# Side-chain changes in a minibinder against a CarboxypepD_reg-like domain

The target was a CarboxypepD_reg-like domain-containing protein from Marinilabiliales, or possibly one domain of it. Its binding site consisted mostly of loops, with a few strand residues, and mixed hydrophobic side chains with charged and polar groups.

Target sequence: MKIYTIIALLLLIFNQNLNGQNRMIHGRIITEDLEELPGVWIQNRDTLLIGKTDLNGYFKIEIPPETNKLLLSFIGMEWTIINLKQNCDIIEVVMMYDVIYDFMASRKVNRLRLKRFKELPKLHRAAYENGIFLTEEQCYVQDFNLN

The starting design, a helical minibinder of 85 residues: MSQEEAKRKKEELQRIFREIRKKYKISNEEVREMKKAITLLAIAVLDEESRDLLGEFEEEKKKFKGKRRELLDELKRRFMEVKEQ

This is the structural model for those sequences.
Amino acid sequence: MKIYTIIALLLLIFNQNLNGQNRMIHGRIITEDLEELPGVWIQNRDTLLIGKTDLNGYFKIEIPPETNKLLLSFIGMEWTIINLKQNCDIIEVVMMYDVIYDFMASRKVNRLRLKRFKELPKLHRAAYENGIFLTEEQCYVQDFNLN
Amino acid sequence: MSQEEAKRKKEELQRIFREIRKKYKISNEEVREMKKAITLLAIAVLDEESRDLLGEFEEEKKKFKGKRRELLDELKRRFMEVKEQ
């Protein structure tokens, strides 16, 4: 009786610790042209570098359970902020080019950027249909940041 | 290289690229066409694992002429200065 009670308590404690363990997430990052994007920095909320994409645009990182937001950055690309969903671990992202709009007011620039931003789910599906992505839909919610 | 040093170098590369892009007045389409060359240089500075990335950059640069080639030559020079810090 006492030994079974101790074992049950240890199993409960062990199970609770497993639920708080790090997540392994992996995926691929590509451009709006559906081309792989190597060397993308993956940073947490505190701007700590936690991973980079490889030469084929793939990454695999371990994140603590409280990490729910990632910053993706690369030279010539818009800074990309994604909010992770907890029920999927394959994170595949189309990054927008950092387009310069000469002689435009910020409001018009942001409207044009928003139009491209709203097309990203279609590009994601196109990447899936072309065998570039494994997922048909985004496993995250992406922020749209005003300039 | 330390994480802080790598972050500083990456930020410096981004600043250099913006300056050079303005200097040469290249279009957004031209930047997209040069993406591979720019990527190779950035990785060559920031990645500690060796591969002949500069050789690959030189092959990719051959696709470009005129001010685009001049831009890539200046970008390489400025990026390699950052690498040597």
């Amino acid at each position: 009786m006492k030994i079974y009670t101790i074992i049950a308590l240890l199993l409960l404690i062990f199970n609770q610790n497993l639920n708080g363990q790090n997540r392994m997430i992996h995926g691929r990052i590509i451009t709006e042209d559906l081309e792989e994007l190597p060397g993308v920095w993956i940073q947490n909320r505190d701007t700590l570098l936690i991973g980079k994409t490889d030469l084929n645009g793939y990454f695999k990182i371990e994140i603590p359970p409280e990490t729910n937001k990632l910053l993706l950055s690369f030279i010539g690309m818009e800074w990309t902020i994604i909010n992770l969903k907890q029920n999927c671990d394959i994170i595949e992202v189309v990054m927008m080019y950092d387009v310069i709009y000469d002689f435009m007011a910020s409001r018009k620039v942001n409207r044009l950027r928003l139009k491209r931003f709203k097309e990203l789910p279609k590009l994601h599906r196109a990447a899936y249909e072309n065998g570039i992505f494994l997922t048909e839909e985004q496993c995250y919610v992406q922020d749209f940041n005003l300039n | 290289m330390s994480q802080e040093e790598a972050k500083r170098k990456k930020e410096e590369l981004q600043r250099i690229f913006r300056e050079i892009r303005k200097k040469y007045k290249i279009s957004n389409e031209e930047v997209r066409e040069m993406k591979k060359a720019i990527t190779l240089l950035a990785i060559a500075v920031l990645d500690e694992e060796s591969r002949d990335l500069l050789g690959e950059f030189e092959e990719e640069k051959k696709k470009f002429k005129g001010k685009r080639r001049e831009l890539l030559d200046e970008l390489k020079r400025r990026f390699m200065e950052v690498k040597e810090q």

Every structure and outcome here was computed, and none was measured.

In the starting model, binder helix 1 ran from the target's Leu49 past Trp41 and Ile75 to Asp98. Helix 2 reached target Asp33, Pro38, Phe74 and Tyr97, and helix 3 touched target Leu55. Each variant was built on the best design so far, the parent sequence, and compared with it.

## Around target Leu55, Asp33 and Trp41

The model said R51E left the interface about as strong as before, so the parent sequence stayed. Binder Arg51 had rested against target Leu55, whereas glutamate found no steady partner. Since even a charge reversal was tolerated, that contact probably contributed little.

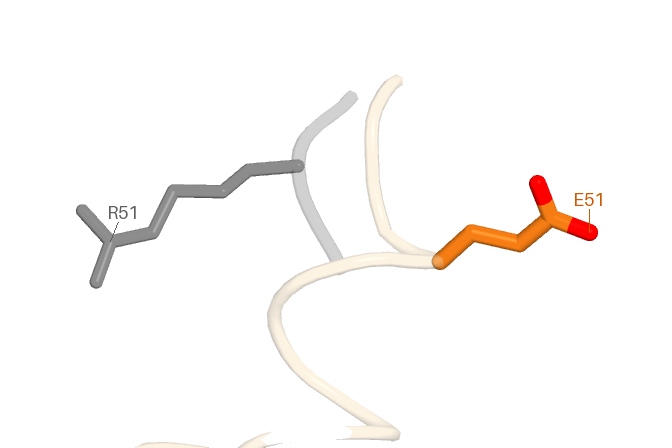
R51E, with the old binder laid onto the new pose, the old side chain gray and the new one orange; target residues, blue in the close-ups, were too distant to draw here. In every panel, a dashed line is a polar contact in that particular model; only those that persist from model to model count as bonds in the text.

The variant combining R32Y and L46M showed a large loss in predicted affinity and was dropped. Binder Arg32 had formed a salt bridge with target Asp33 and leaned on Tyr97, while binder Leu46 had only grazed target Trp41 and Lys52. The variant could not be placed reliably on the target. Tyrosine lacks the charge for that salt bridge, but either mutation could have been responsible.

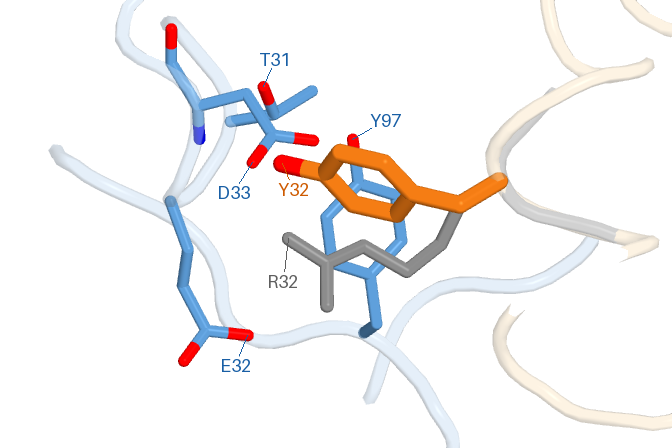
R32Y, with the variant laid onto the earlier design's pose, beside target Thr31, Glu32, Asp33 and Tyr97.

The modelled interaction of the L46K variant lost a great deal of strength against the parent sequence. Again, no trustworthy binding arrangement emerged. Binder Leu46 had made little direct contact, but a lysine there may have been repelled by target Lys52 or disturbed the binder's own packing.

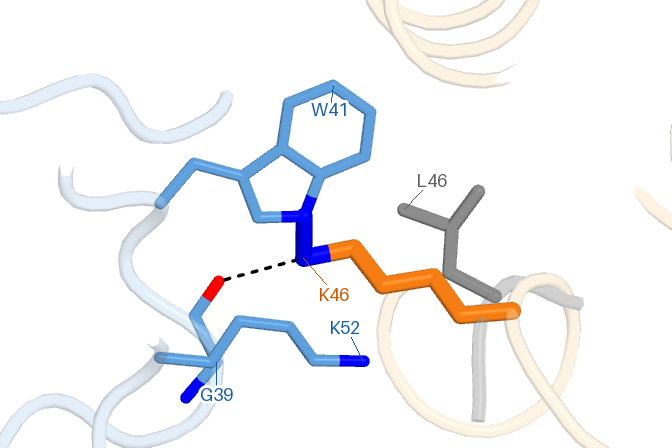
L46K with target Gly39, Trp41 and Lys52.

What A6Y did, basically, was reduce predicted binding, so it too was discarded. Binder Ala6 had sat against target Trp41, and with tyrosine the binder's placement became uncertain. A likely explanation was that a methyl group let helix 1 lie close to the indole ring, leaving no room for a bulky replacement.

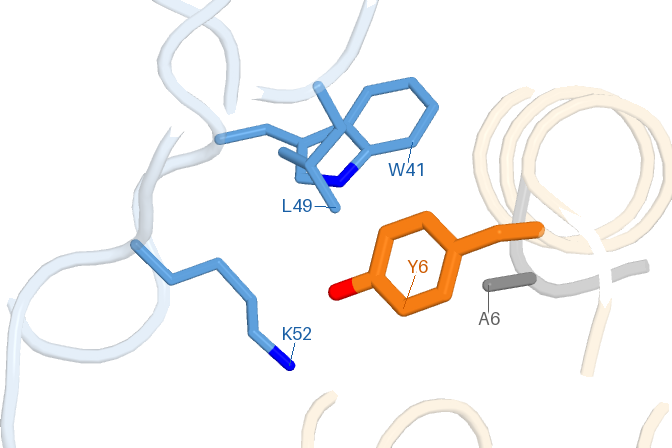
A6Y with target Trp41, Leu49 and Lys52.

## The target's Ile75 loop and binder helix 3

Should K35Q be adopted, the prediction went, the target would be held far more tightly, and this variant became the parent sequence. Binder Lys35 had lain against target Thr31 and Tyr97. Glutamine kept the Tyr97 contact, reached target Met77 and hydrogen-bonded to the backbone of target Ile75. Its neutral amide can both donate and accept hydrogen bonds and is cheaper to bury than a charge, which probably suited this hydrophobic loop.

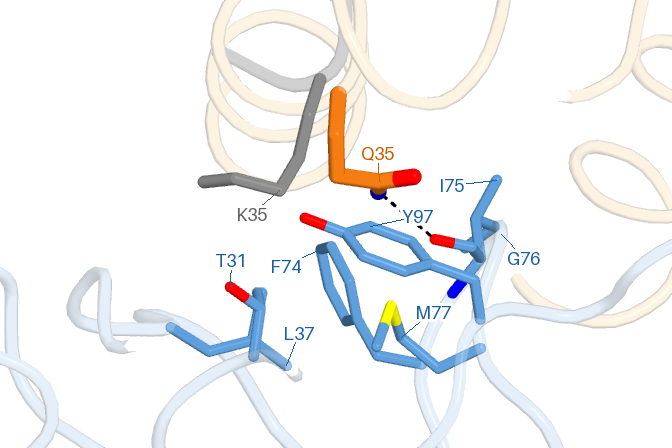
K35Q among target residues including Thr31, Ile75, Met77 and Tyr97.

Note that L53A was expected to weaken the complex, so leucine stayed. Binder Leu53 had brushed target Leu55, and alanine made no lasting contact. Binder Asp47 also lost its salt bridge to target Lys52, and binder Arg51 left target Leu55. Removing the leucine's bulk may have changed how this part of the binder settled.

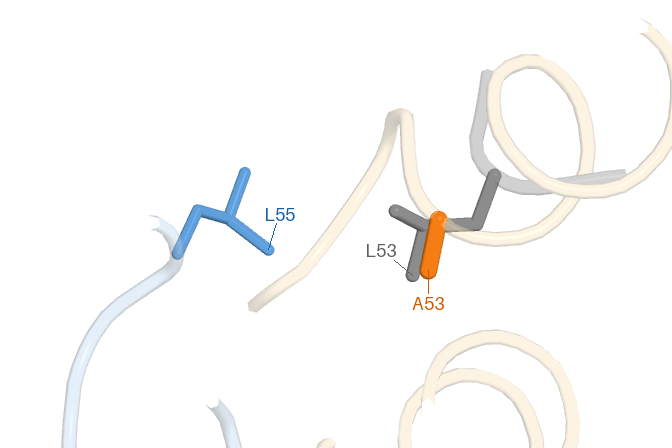
L53A with target Leu55.

According to the model, K10F with R18K left the strength of the interface about the same, and neither was kept. Binder Lys10 had touched target Trp41 and hydrogen-bonded to Ser73. Phenylalanine gave up the bond but added contact with target Phe74 and Ile75, possibly an even trade. Binder Arg18 had only skimmed target Asp98, and lysine there had no steady contact.

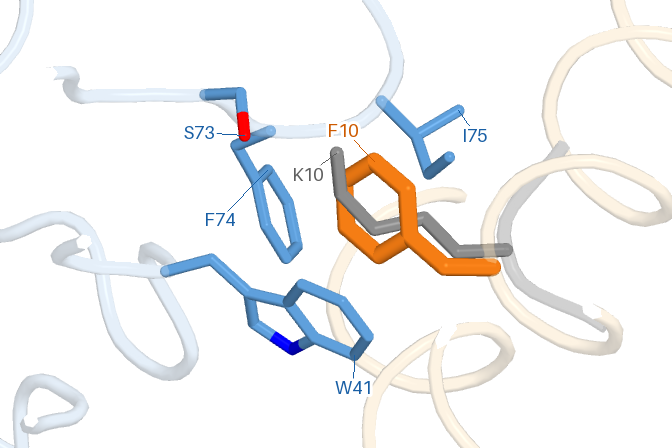
K10F with target Trp41, Ser73, Phe74 and Ile75.

Variant D52W brought a gain in computed affinity and became the parent sequence, retaining K35Q. Binder Asp52 had had no stable partner, whereas tryptophan lay against target Leu55, and covering that leucine with a broad ring plausibly helped. Binder Phe17, Ala42 and Ile43 also gained contact with target Gly76, Ile75 and Phe74, respectively. The contacts of binder Asp47 and Arg51 disappeared here too, so their loss alone was unlikely to explain L53A.

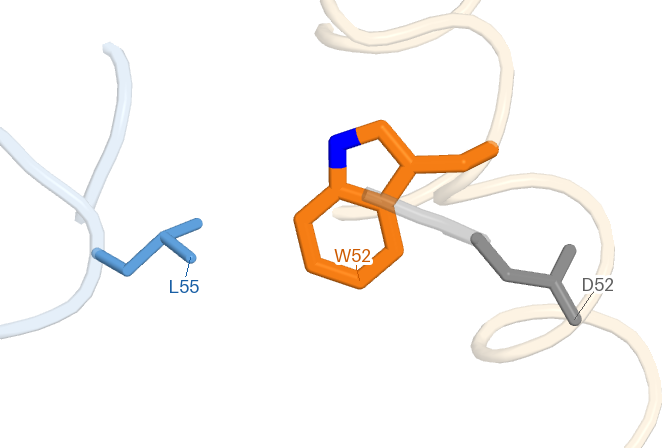
D52W with target Leu55.

The predicted interaction of the A42I variant was weaker than that of the parent sequence. Both alanine and isoleucine touched target Phe74 and Ile75. Although binder Lys10 gained contact with Ile75, binder Gln35 lost its hydrogen bond to that residue's backbone. The larger, branched side chain may have nudged helix 2 away from the loop.

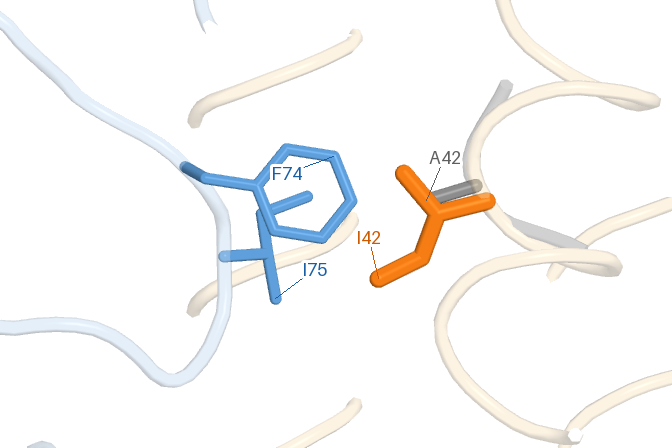
A42I with target Phe74 and Ile75.

## The rim of the site and target Pro38

In effect, K7S left predicted binding as it was, and it was not carried forward. Binder Lys7 had contacted target Trp41 and hydrogen-bonded to both the side chain and backbone of Thr47. Serine kept only the Trp41 contact. Binder Gln3 picked up a bond to the Thr47 backbone and contact with target Leu48, perhaps compensating.

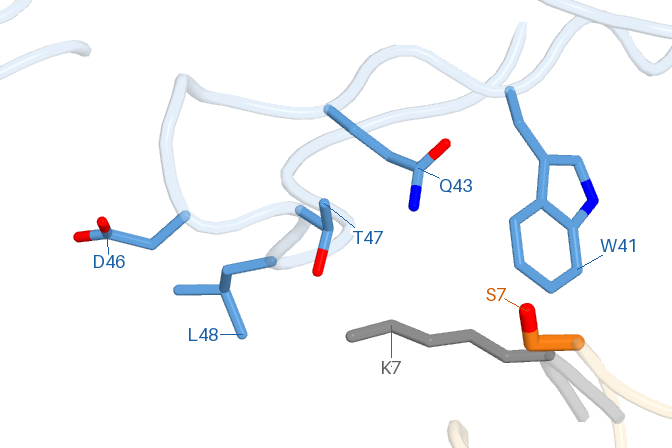
K7S with target Trp41, Gln43, Asp46, Thr47 and Leu48.

Had L13I and N28R been adopted, the model would have had the target held far more weakly. Binder residue 13 touched target Ile75 either way, and binder Phe79 gained contact there. Binder Asn28 had hydrogen-bonded to the backbone of target Ile100. Arginine stayed against target Val99 but lost that bond and brought its positive charge near target Arg116. That made N28R the likelier cause, though it was never tested alone.

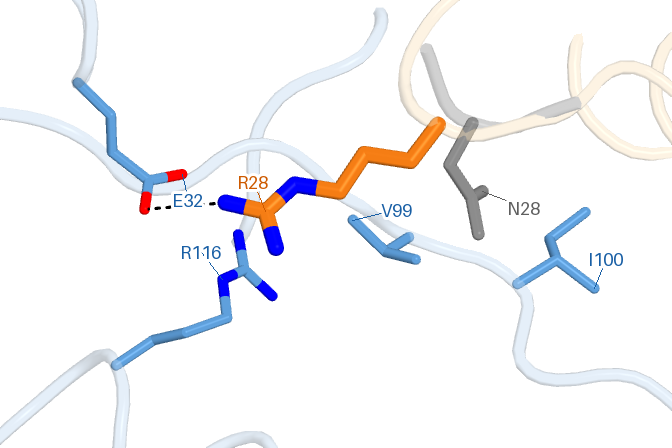
N28R with target Glu32, Val99, Ile100 and Arg116.

L46I was expected to weaken the complex and was set aside. Binder Leu46 had lightly touched target Trp41 and Ile75, while isoleucine settled against Phe74. These contacts did not explain the loss, although branching close to the backbone generally suits a helix less well.

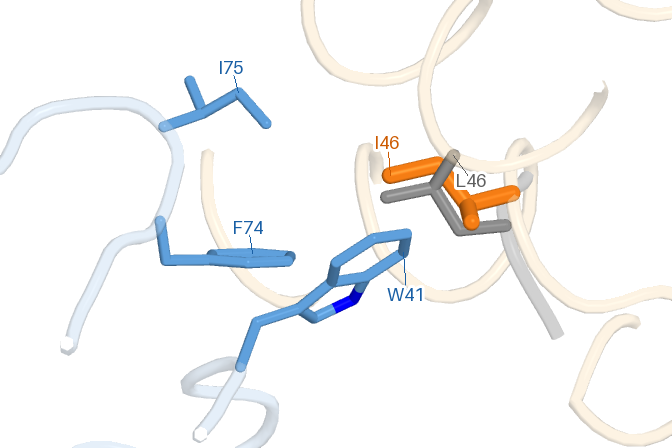
L46I with target Trp41, Phe74 and Ile75.

The model indicated that L53M weakened the interface, so the parent sequence stood. Leucine and methionine both rested on target Leu55, and the contacts offered no reason for the difference.

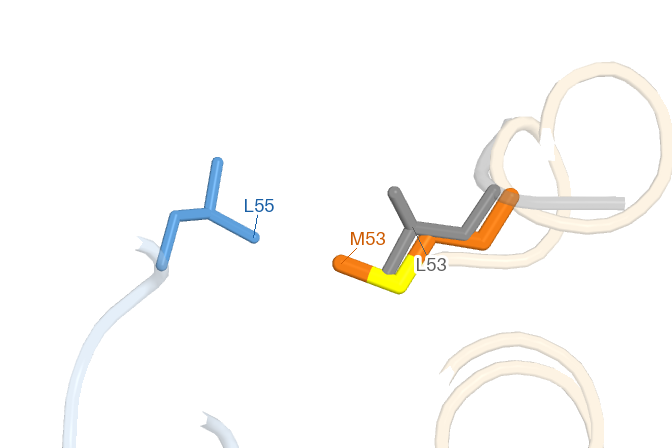
L53M with target Leu55.

The variant pairing F17Y with T39S gained predicted affinity, and both mutations joined the parent sequence. Binder Tyr17 covered target Ile75 and Gly76 as phenylalanine had. Binder Ser39 kept threonine's contact with target Pro38 but not with Phe74. Elsewhere, binder Lys10 shifted its packing from target Ser73 to Ile75, and binder Lys22 reached target Ile100. The helices may have reseated slightly, but neither mutation could be credited individually.

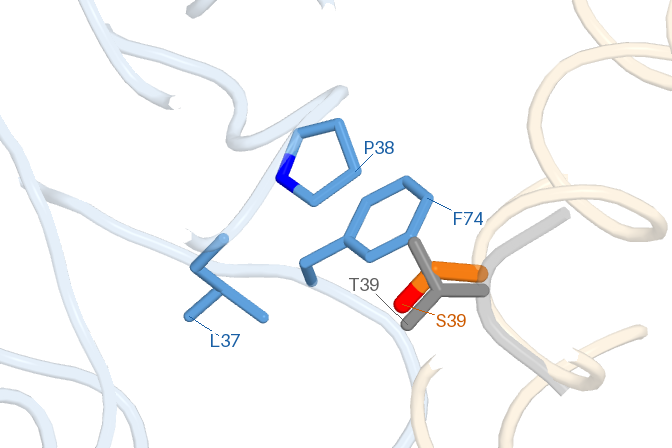
T39S with target Leu37, Pro38 and Phe74.

## Back to target Trp41, Phe74 and Leu55

The computed interaction of the K7A variant roughly kept the strength of the parent sequence, which was retained. Alanine still touched target Trp41 but could not make lysine's bonds to Thr47. Binder Gln3 also lost its bond to the backbone of target Leu49, and binder Lys10 moved its packing from target Ile75 back to Ser73. The hydrogen bonds at this end of helix 1 therefore looked dispensable.

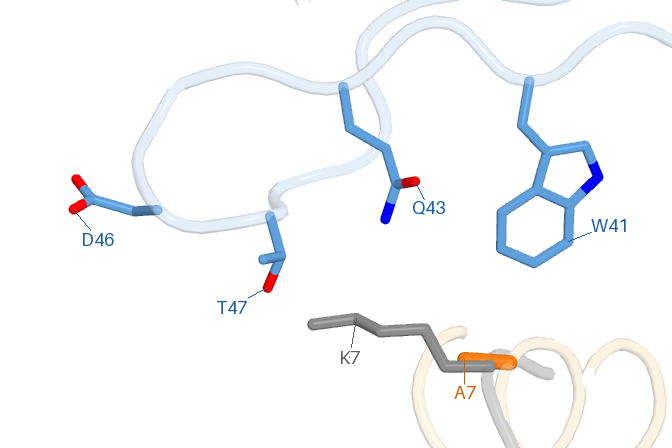
K7A with target Trp41, Gln43, Asp46 and Thr47.

What A42M did was sharply reduce predicted binding, and alanine stayed. Methionine still met target Phe74 and Ile75, and binder Ser39 gained contact with Phe74. However, binder Lys10 left Ile75, and binder Gln14 lost its hydrogen bonds to target Asp98 and the Gly76 backbone. As with A42I, extra bulk seemed to preserve the local contacts at the expense of hydrogen bonds elsewhere.

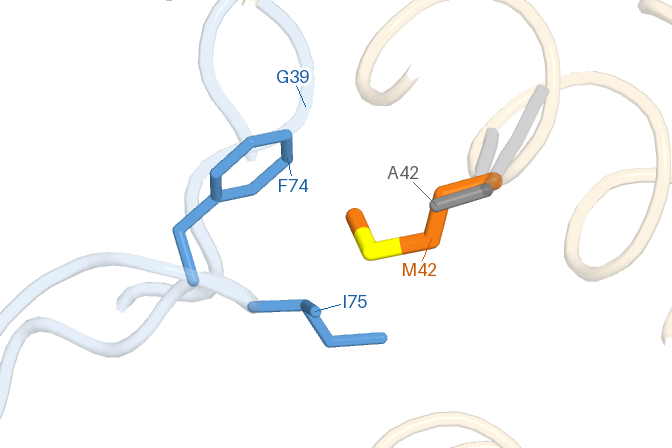
A42M with target Gly39, Phe74 and Ile75.

With L53W in place, the target was predicted to be held about equally tightly, so the parent sequence was unchanged. Tryptophan took over leucine's contact with target Leu55, but neighbouring binder Trp52 lost its own, suggesting that the rings competed for one small patch. Binder Lys36 gained a salt bridge with target Glu36, and binder Lys10 traded target Ile75 for Ser73 and Phe74, with no net benefit.

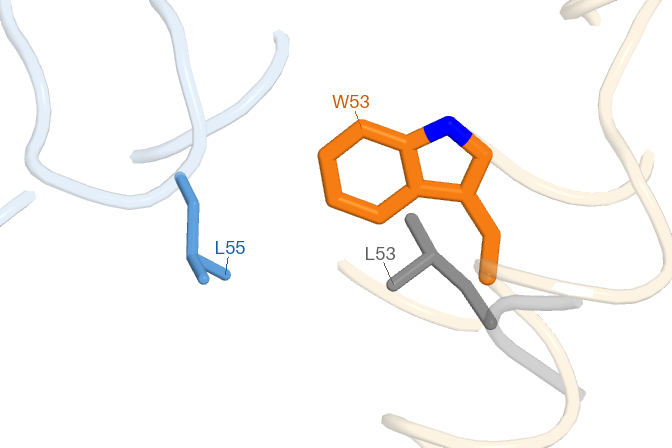
L53W with target Leu55.

Note that K10Y was expected to make the complex weaker, and it was not kept. Binder Lys10 had touched target Trp41 and Ile75 and bonded to Ser73. Tyrosine contacted all of these plus target Phe74, bonding instead to the Phe74 backbone, and binder Ile38, Ser39 and Leu46 gained contacts too. Against that, binder Lys7 stopped touching Trp41, and binder Gln14 lost its bonds to target Gly76 and Asp98. Those losses may have outweighed the added packing. The tolerated K10F had lacked the hydroxyl, but it had also come with R18K in an earlier parent sequence.

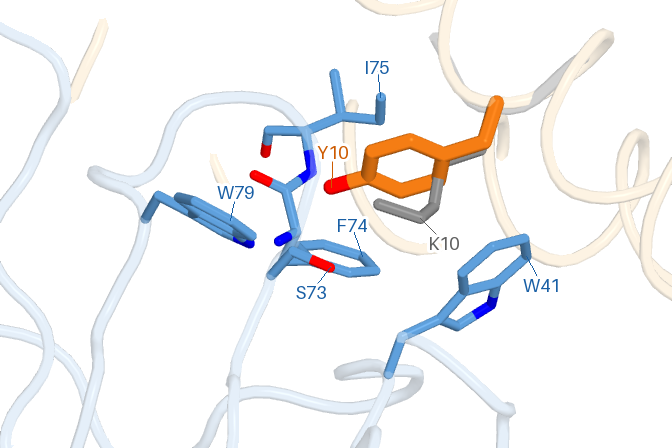
K10Y with target Trp41, Ser73, Phe74, Ile75 and Trp79.

The model said K7Y with I38V left the interface about as strong as it had been, and neither was adopted. Binder Tyr7 kept the contact with target Trp41 without lysine's bonds to Thr47. Binder residue 38 only grazed target Ile75 in either form, and binder Arg21 gained a salt bridge with target Asp98. Position 7 again appeared permissive.

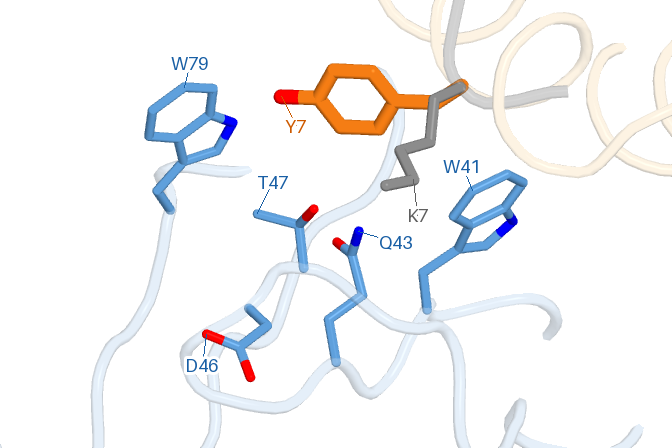
K7Y with target Trp41, Gln43, Asp46, Thr47 and Trp79.

## The interface as a whole

The best design carried F17Y, K35Q, T39S and D52W. It was predicted to bind far better than the starting design, with a confidently modelled interface.

Final sequence: MSQEEAKRKKEELQRIYREIRKKYKISNEEVREMQKAISLLAIAVLDEESRWLLGEFEEEKKKFKGKRRELLDELKRRFMEVKEQ

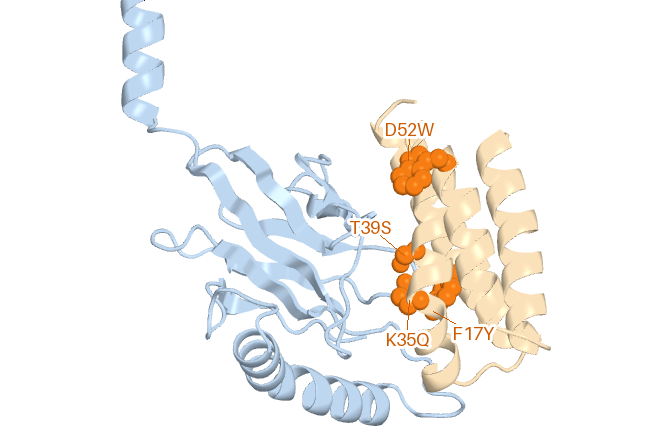
The final complex, with the target pale blue, the binder pale orange and the side chains that differ from the start as orange spheres.

The predictions favored a binder that surrounded the target's Phe74 and Ile75 with close packing while hydrogen-bonding to that loop's backbone. Binder Leu13, Tyr17, Ala42 and Ile43 supplied packing, and Gln14 and Gln35 supplied the bonds. Glutamine at position 35 gave the largest single gain, while Tyr17 and Ser39 were supported only as a pair. Over target Leu55, the preference was for tryptophan at binder position 52 beside leucine at 53, where tryptophan was tolerated but alanine and methionine were worse.

The models also favored keeping binder Leu46, and keeping Asn28 against the target's Ile100 backbone and Arg32 opposite target Asp33, although the evidence for those last two came from double mutations. Binder positions 7 and 51 accepted the replacements tried. The predictions argued against bulk at binder positions 6 and 42, tyrosine at 10, lysine or isoleucine at 46, and probably a positive charge near target Arg116. Added packing was disfavored whenever it cost the hydrogen bonds of binder Gln14 or Gln35.